Recognition of a Steinernema major sperm protein by a helical minibinder

The target is major sperm protein from the nematode Steinernema, possibly a single domain of it.

Target sequence: MTISLTAEPTQLDIQASGGSYEVLLTNTGSERLTFKVKCNNNAFYTFKPVFGIIGVGQQKKVEVTRLYGGVSTDKMAIHYLPAPIGVYDPAEPFKQAKTFGAMPSIVDVNITAGENAIKSPDVANQNSYVPTMYDKPV

Starting binder, 71 residues: SNALELYKLNKPEIKKAKKAQKKLKKLGFKLKKKGNERGAYIAFILFLYAYRLYKEAQEFIKRYERGEIND

Predicted structure:
């Protein structure tokens, strides 16, 4: 009679300049689930889907799209609740949980949006090795 | 007709479903106050089922009363 949802990965390392990434949700419990994706920084992200239903032992991909922005450390929280047979609207159990006084369960995915060094060193970093060496000739 | 029989059968069940929701909410709250989180969780699951039954019955009754159901 317990619910369980896992997310993979639980840490996304992404480019602050934007990109598209995936988080795989797996229903590892014994109950059909509904989920809702939330984020502490909605200005920089869109999620697809934001709501969904996952049967026992099934998986669902959530596409995470990062919009251009500055480096940040953010959190994506997947709220989840049981979705009994006959529930077709994934938002409905969340509305009923508020009425009942039940809190959703949560699995977190941490997001670190940085400037990716793999984006080709402009080896200008080695500019950094070179041209910023004006103090060497002195 | 079958629709009329279903209407007569379902109309009193709406009241029973609402009473069940109310009782389950009270039960869940009592169990939570006693620290019985598992019992409160089960009450919530049953509350969701009662709500679904109520909504389906309510939608059927509304459509029947509007004359939208044939059969």
């Amino acid at each position: 009679m317990t619910i369980s949802l896992t997310a993979e990965p639980t840490q996304l390392d992404i480019q602050a300049s934007g990109g598209s990434y995936e988080v795989l949700l797996t229903n590892t419990g014994s109950e059909r689930l509904t989920f809702k994706v939330k984020c502490n920084n909605n200005a920089f992200y869109t999620f697809k889907p934001v709501f969904g239903i996952i049967g026992v032992g099934q998986q669902k991909k959530v596409e995470v799209t990062r919009l251009y922005g500055g480096v940040s450390t953010d959190k994506m929280a997947i709220h989840y609740l049981p979705a009994p047979i006959g529930v077709y609207d994934p938002a409905e159990p969340f509305k009923q949980a508020k009425t009942f006084g039940a809190m959703p369960s949560i699995v977190d995915v941490n997001i670190t949006a940085g400037e990716n060094a793999i984006k080709s060193p402009d080896v200008a970093n080695q500019n950094s090795y070179v041209p910023t060496m004006y103090d060497k000739p002195v | 007709s079958n629709a009329l029989e279903l209407y007569k059968l379902n109309k009193p069940e709406i009241k029973k479903a609402k009473k069940a929701q109310k009782k389950l909410k009270k039960l869940g709250f009592k169990l939570k106050k006693k620290g019985n989180e598992r019992g409160a969780y089960i009450a919530f699951i049953l509350f969701l089922y009662a709500y679904r039954l109520y909504k389906e019955a309510q939608e059927f009754i509304k459509r029947y009363e509007r004359g939208e159901i044939n059969d």

The site combines nonpolar target residues, including Ile3, Pro82, Pro84 and Phe100, with the polar Glu92 and Gln96 and exposed loop backbone. The binder meets it mainly through its second helix, with Lys25 and Lys32 reaching in from the first. All structures and changes in binding described here are computed rather than measured. Each trial mutates the current lead, initially the starting binder.

1. Phe44Trp enlarges a ring on the second helix that lies against the target's Pro82, Ala97, Phe100 and Ala102. Set against the current lead, the variant is at a disadvantage in predicted binding. It cannot be docked with confidence; the indole may be too large for the space.

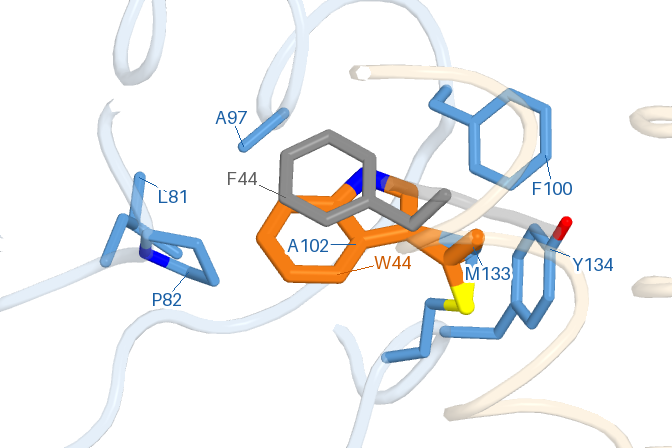
Phe44Trp near target Pro82, Ala97, Phe100 and Ala102, with the old side chain gray, the new one orange and target residues blue. Throughout, dashed lines are the polar contacts of just the one model drawn; the description keeps to bonds found in a majority of the models.

2. Tyr51Lys puts a flexible cation in place of a second-helix ring resting on target Glu92 and Gln96. Compared with the current lead, it produces looser predicted binding. No reliable pose emerges, and a possible charge pair with Glu92 seems a poor substitute for the ring's packing.

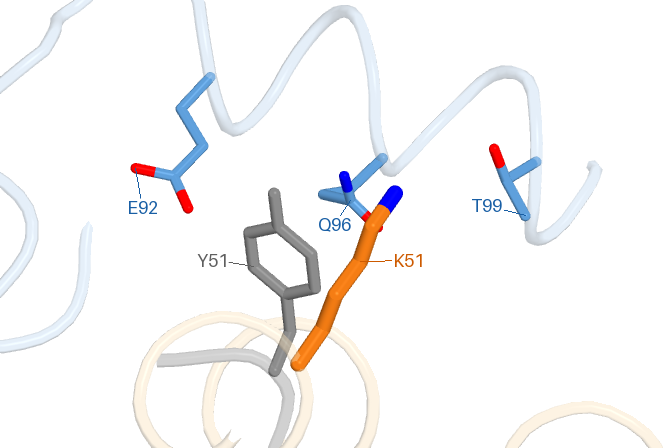
Tyr51Lys, laid onto the earlier pose, beside target Glu92, Gln96 and Thr99.

3. Tyr51Leu offers the same target residues, Glu92 and Gln96, a branched hydrocarbon. The change hurts modelled binding and leaves the binder's placement uncertain. Taken with the lysine result, this suggests that the position benefits from tyrosine's flat face or its hydroxyl.

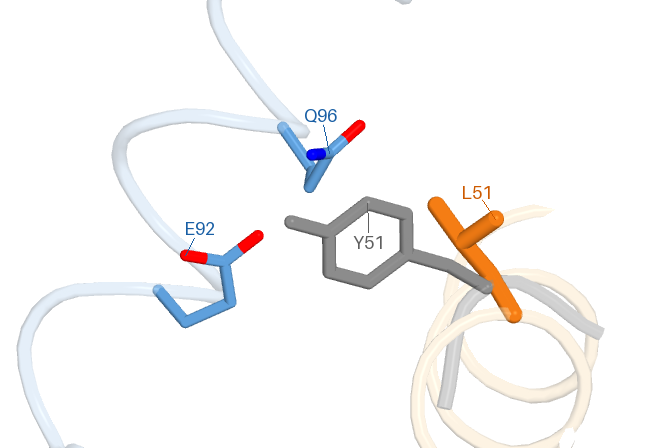
Tyr51Leu beside target Glu92 and Gln96.

4. Glu56Asn shortens and neutralizes a second-helix residue that only grazes target Gly86. By prediction, the variant should bind far more tightly than the current lead, which it replaces. Asn56 forms a hydrogen bond to the backbone of target Ile85. An amide may suit this loop because, unlike a carboxylate, it can donate hydrogen bonds as well as accept them. Elsewhere, binder Tyr41 gains a hydrogen bond to target Ser105, and binder Phe44 and Ile45 gain packing with target Gln96 and Ile3, respectively. Binder Lys25 loses its bond to the backbone of target Thr99, and binder Leu48 leaves target Pro84.

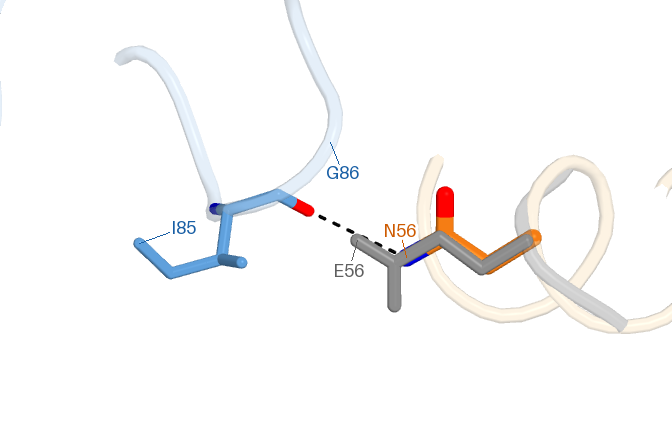
Glu56Asn beside target Ile85 and Gly86, with the old binder laid onto the new pose.

5. Phe44Ser removes the ring now surrounded by target Leu81, Gln96, Ala97, Phe100 and Ala102. When it is introduced into the current lead, predicted binding declines sharply. There is no dependable model of the complex, but a small polar residue probably leaves this largely nonpolar space unfilled.

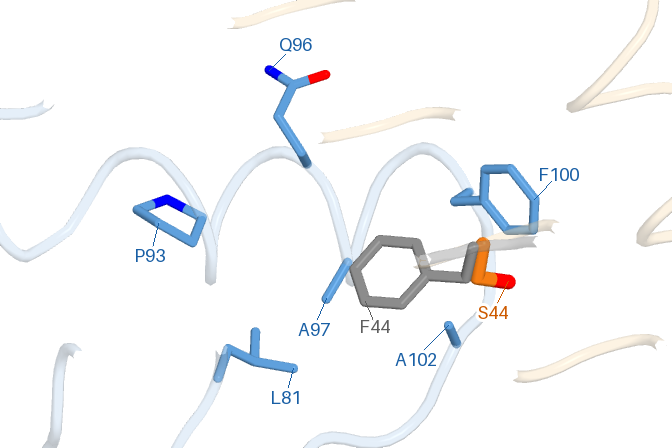
Phe44Ser, laid onto the earlier pose, among target Leu81, Ala97 and Phe100.

6. Lys25Trp places an indole on the first helix, where lysine leans on target Phe100. The prediction flags this variant as much looser than the current lead. Its contacts remain unresolved; a slender, flexible chain may fit beside Phe100 where a rigid double ring cannot.

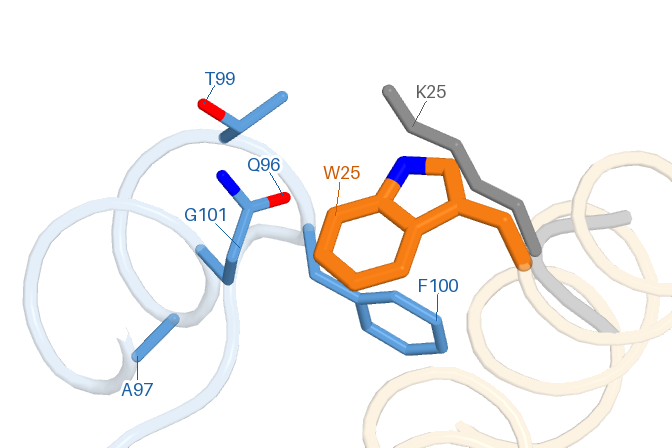
Lys25Trp, laid onto the earlier pose, near target Thr99, Phe100 and Gly101.

7. Arg52Val replaces a second-helix arginine that contacts target Pro84, Gly86 and Val87, hydrogen-bonds to the Gly86 backbone and forms a salt bridge with Glu92. In computed binding, the advantage goes to the current lead by a wide margin. Valine still touches Pro84 and Gly86 but loses Val87 and both polar links, which likely explains the drop. New hydrogen bonds from binder Tyr51 to target Glu92 and Gln96 do not compensate.

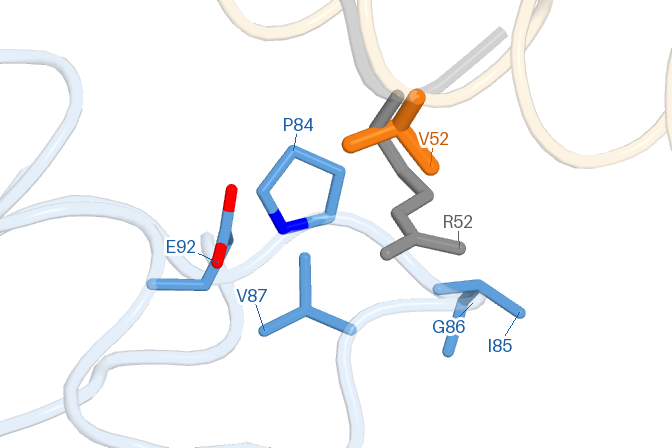
Arg52Val near target Pro84, Gly86, Val87 and Glu92.

8. Gly28Tyr adds a ring to the first helix, where glycine scarcely reaches target Phe100. Compared with the current lead, it produces tighter predicted binding and is carried forward alongside Glu56Asn. Tyr28 settles against target Phe100 and Ala102. The added packing presumably outweighs the loss of the hydrogen bond from binder Lys32 to the backbone of target Gly101.

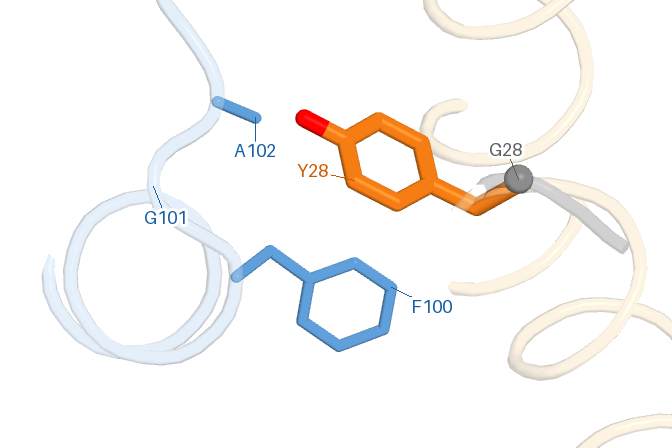
Gly28Tyr beside target Phe100, Gly101 and Ala102.

9. Tyr49Ala truncates a second-helix residue that covers target Met1, Pro82 and Pro84 and hydrogen-bonds to Glu31. The change greatly hurts predicted binding. Alanine merely brushes Pro84, although binder Ile45 picks up target Met1. Aromatic rings pair well with prolines, and losing that packing along with the hydrogen bond is the likely cost.

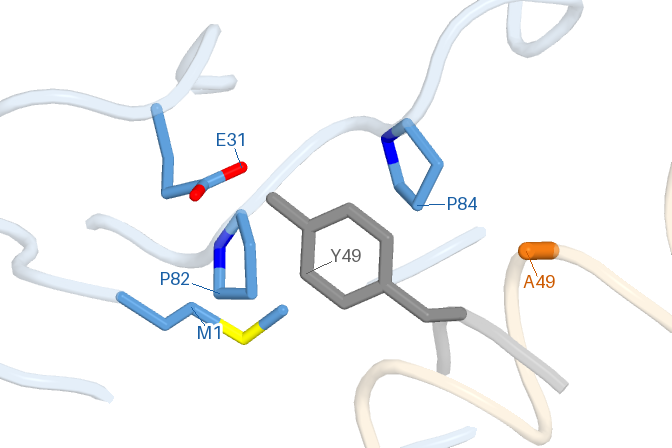
Tyr49Ala near target Met1, Glu31, Pro82 and Pro84.

10. Phe44Tyr adds a hydroxyl to the ring lying among target Leu81, Gln96, Ala97, Phe100 and Ala102. The variant is expected to bind far less tightly than the current lead. No trustworthy pose is found, but the space may offer the hydroxyl neither room nor a hydrogen-bonding partner.

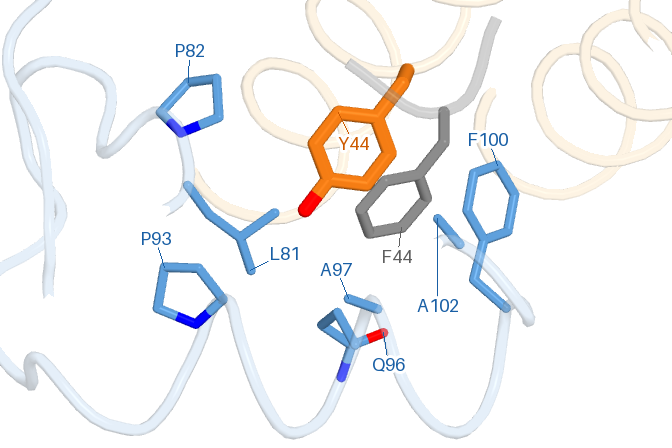
Phe44Tyr among target Leu81, Gln96, Ala97, Phe100 and Ala102.

11. Asn70Asp adds a negative charge in the binder's terminal loop, at a position without lasting target contact. When it enters the current lead, modelled binding holds about steady, and the mutation is not kept. Aspartate also finds no regular partner, which probably explains the indifference.

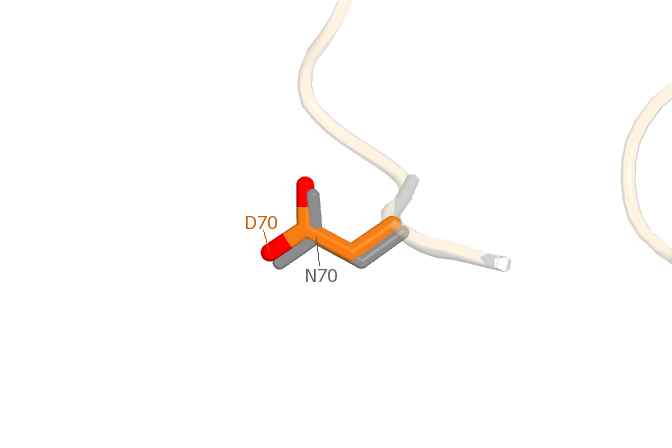
Asn70Asp, with no target residue close enough to draw.

12. Glu5Ala removes a first-helix charge that lies away from the interface. The prediction marks it as about indistinguishable from the current lead, which stays. Alanine is likewise out of contact and presumably sits comfortably in the helix.

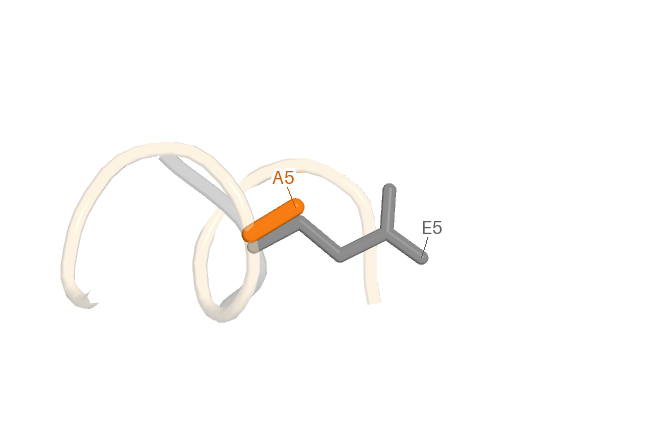
Glu5Ala, with no target residue in range.

13. Phe47Ile exchanges a second-helix ring that meets target Phe100 for a beta-branched chain. Between variant and current lead, predicted binding strongly favors the lead. The new arrangement is uncertain, but isoleucine may lack the reach and flat surface needed to engage Phe100.

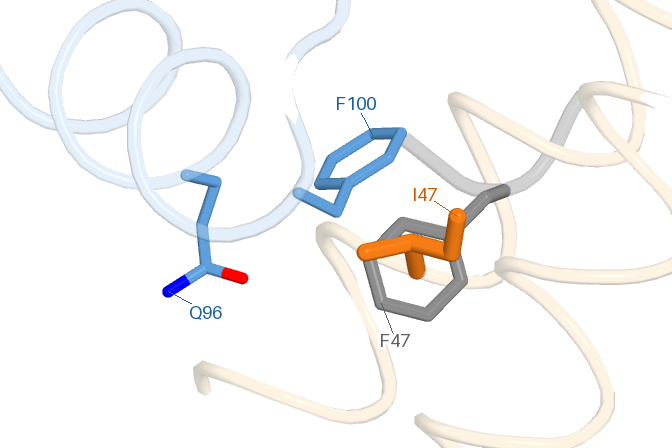
Phe47Ile beside target Gln96 and Phe100.

14. Lys16Ile puts a hydrophobic residue at a first-helix position with no persistent target contact. Compared with the current lead, it produces roughly equivalent predicted binding and is left behind. Isoleucine does not engage the target either, so its nonpolar surface apparently adds nothing.

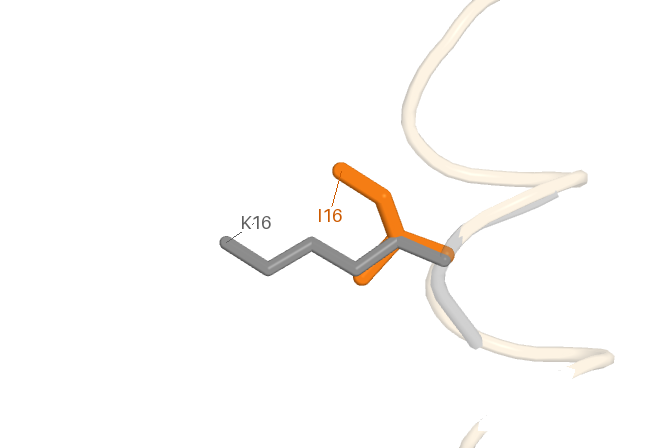
Lys16Ile, with no target residue near enough to show.

15. Ile45Ser puts a small polar residue on the second helix, where isoleucine rests on target Ile3 and Pro82. The change severely hurts computed binding. The variant has no well-defined pose, plausibly because serine cannot cover this nonpolar patch.

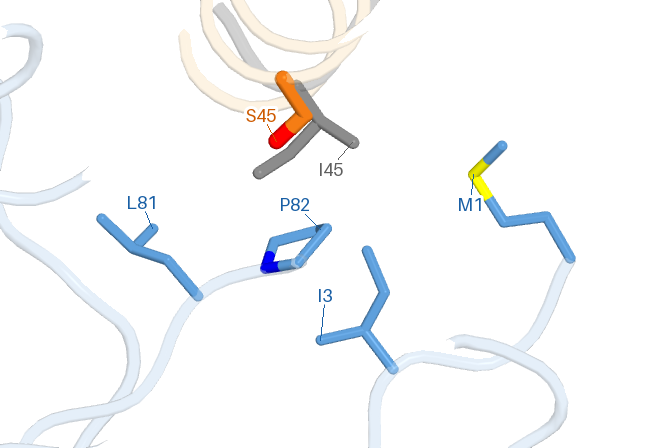
Ile45Ser, laid onto the earlier pose, near target Ile3 and Pro82.

16. Phe44Glu substitutes an acid for the ring contacting target Leu81, Gln96, Ala97, Phe100 and Ala102. By prediction, the variant should bind much less tightly than the current lead. It cannot be placed reliably; the likely penalties are lost ring packing and an unpaired charge in nonpolar surroundings.

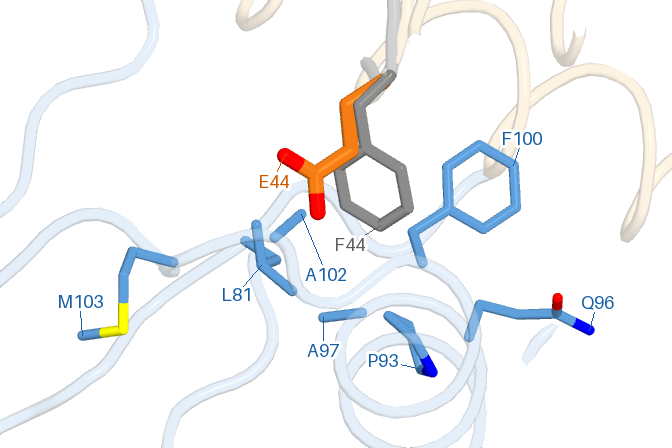
Phe44Glu, laid onto the earlier pose, among target Leu81, Ala97, Phe100 and Ala102.

The best design overall is Gly28Tyr/Glu56Asn, which has a confidently modelled interface and is predicted to bind far better than the starting binder.

Final sequence: SNALELYKLNKPEIKKAKKAQKKLKKLYFKLKKKGNERGAYIAFILFLYAYRLYKNAQEFIKRYERGEIND

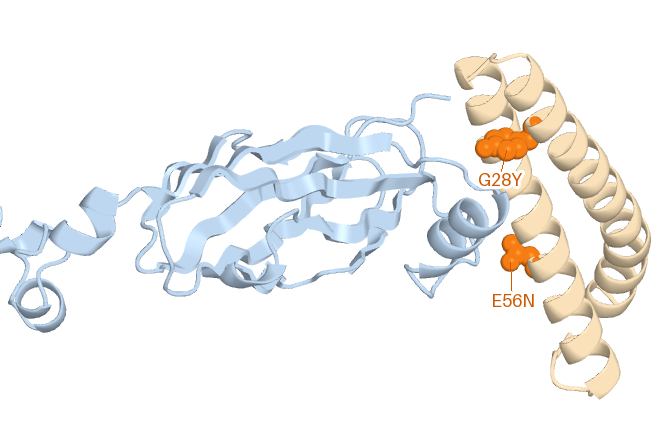
The final complex, with the target pale blue, the binder pale orange and the side chains of binder Tyr28 and Asn56 as orange spheres.

Against this target, the predictions favor a closely fitted nonpolar center bordered by specific polar contacts. At binder position 44 they prefer phenylalanine to tryptophan, tyrosine, serine or glutamate. Around target Phe100 they favor a binder with phenylalanine at 47, tyrosine at 28 and slender lysine at 25. Near target Pro82 they favor the binder's nonpolar Ile45 and its Tyr49, which supplies both packing and a hydrogen bond.

Along the polar border, the preferred binder residues are Tyr51 against target Glu92 and Gln96, Arg52 spanning target Gly86 and Glu92, and neutral Asn56 at the backbone of target Ile85. Binder Tyr41 and Leu48 also make contacts but are untested, while the mutations at 5, 16 and 70 matter little. The predictions argue against trimming the contacting side chains, adding bulk at 25 or 44, and putting polar groups at 44 or 45.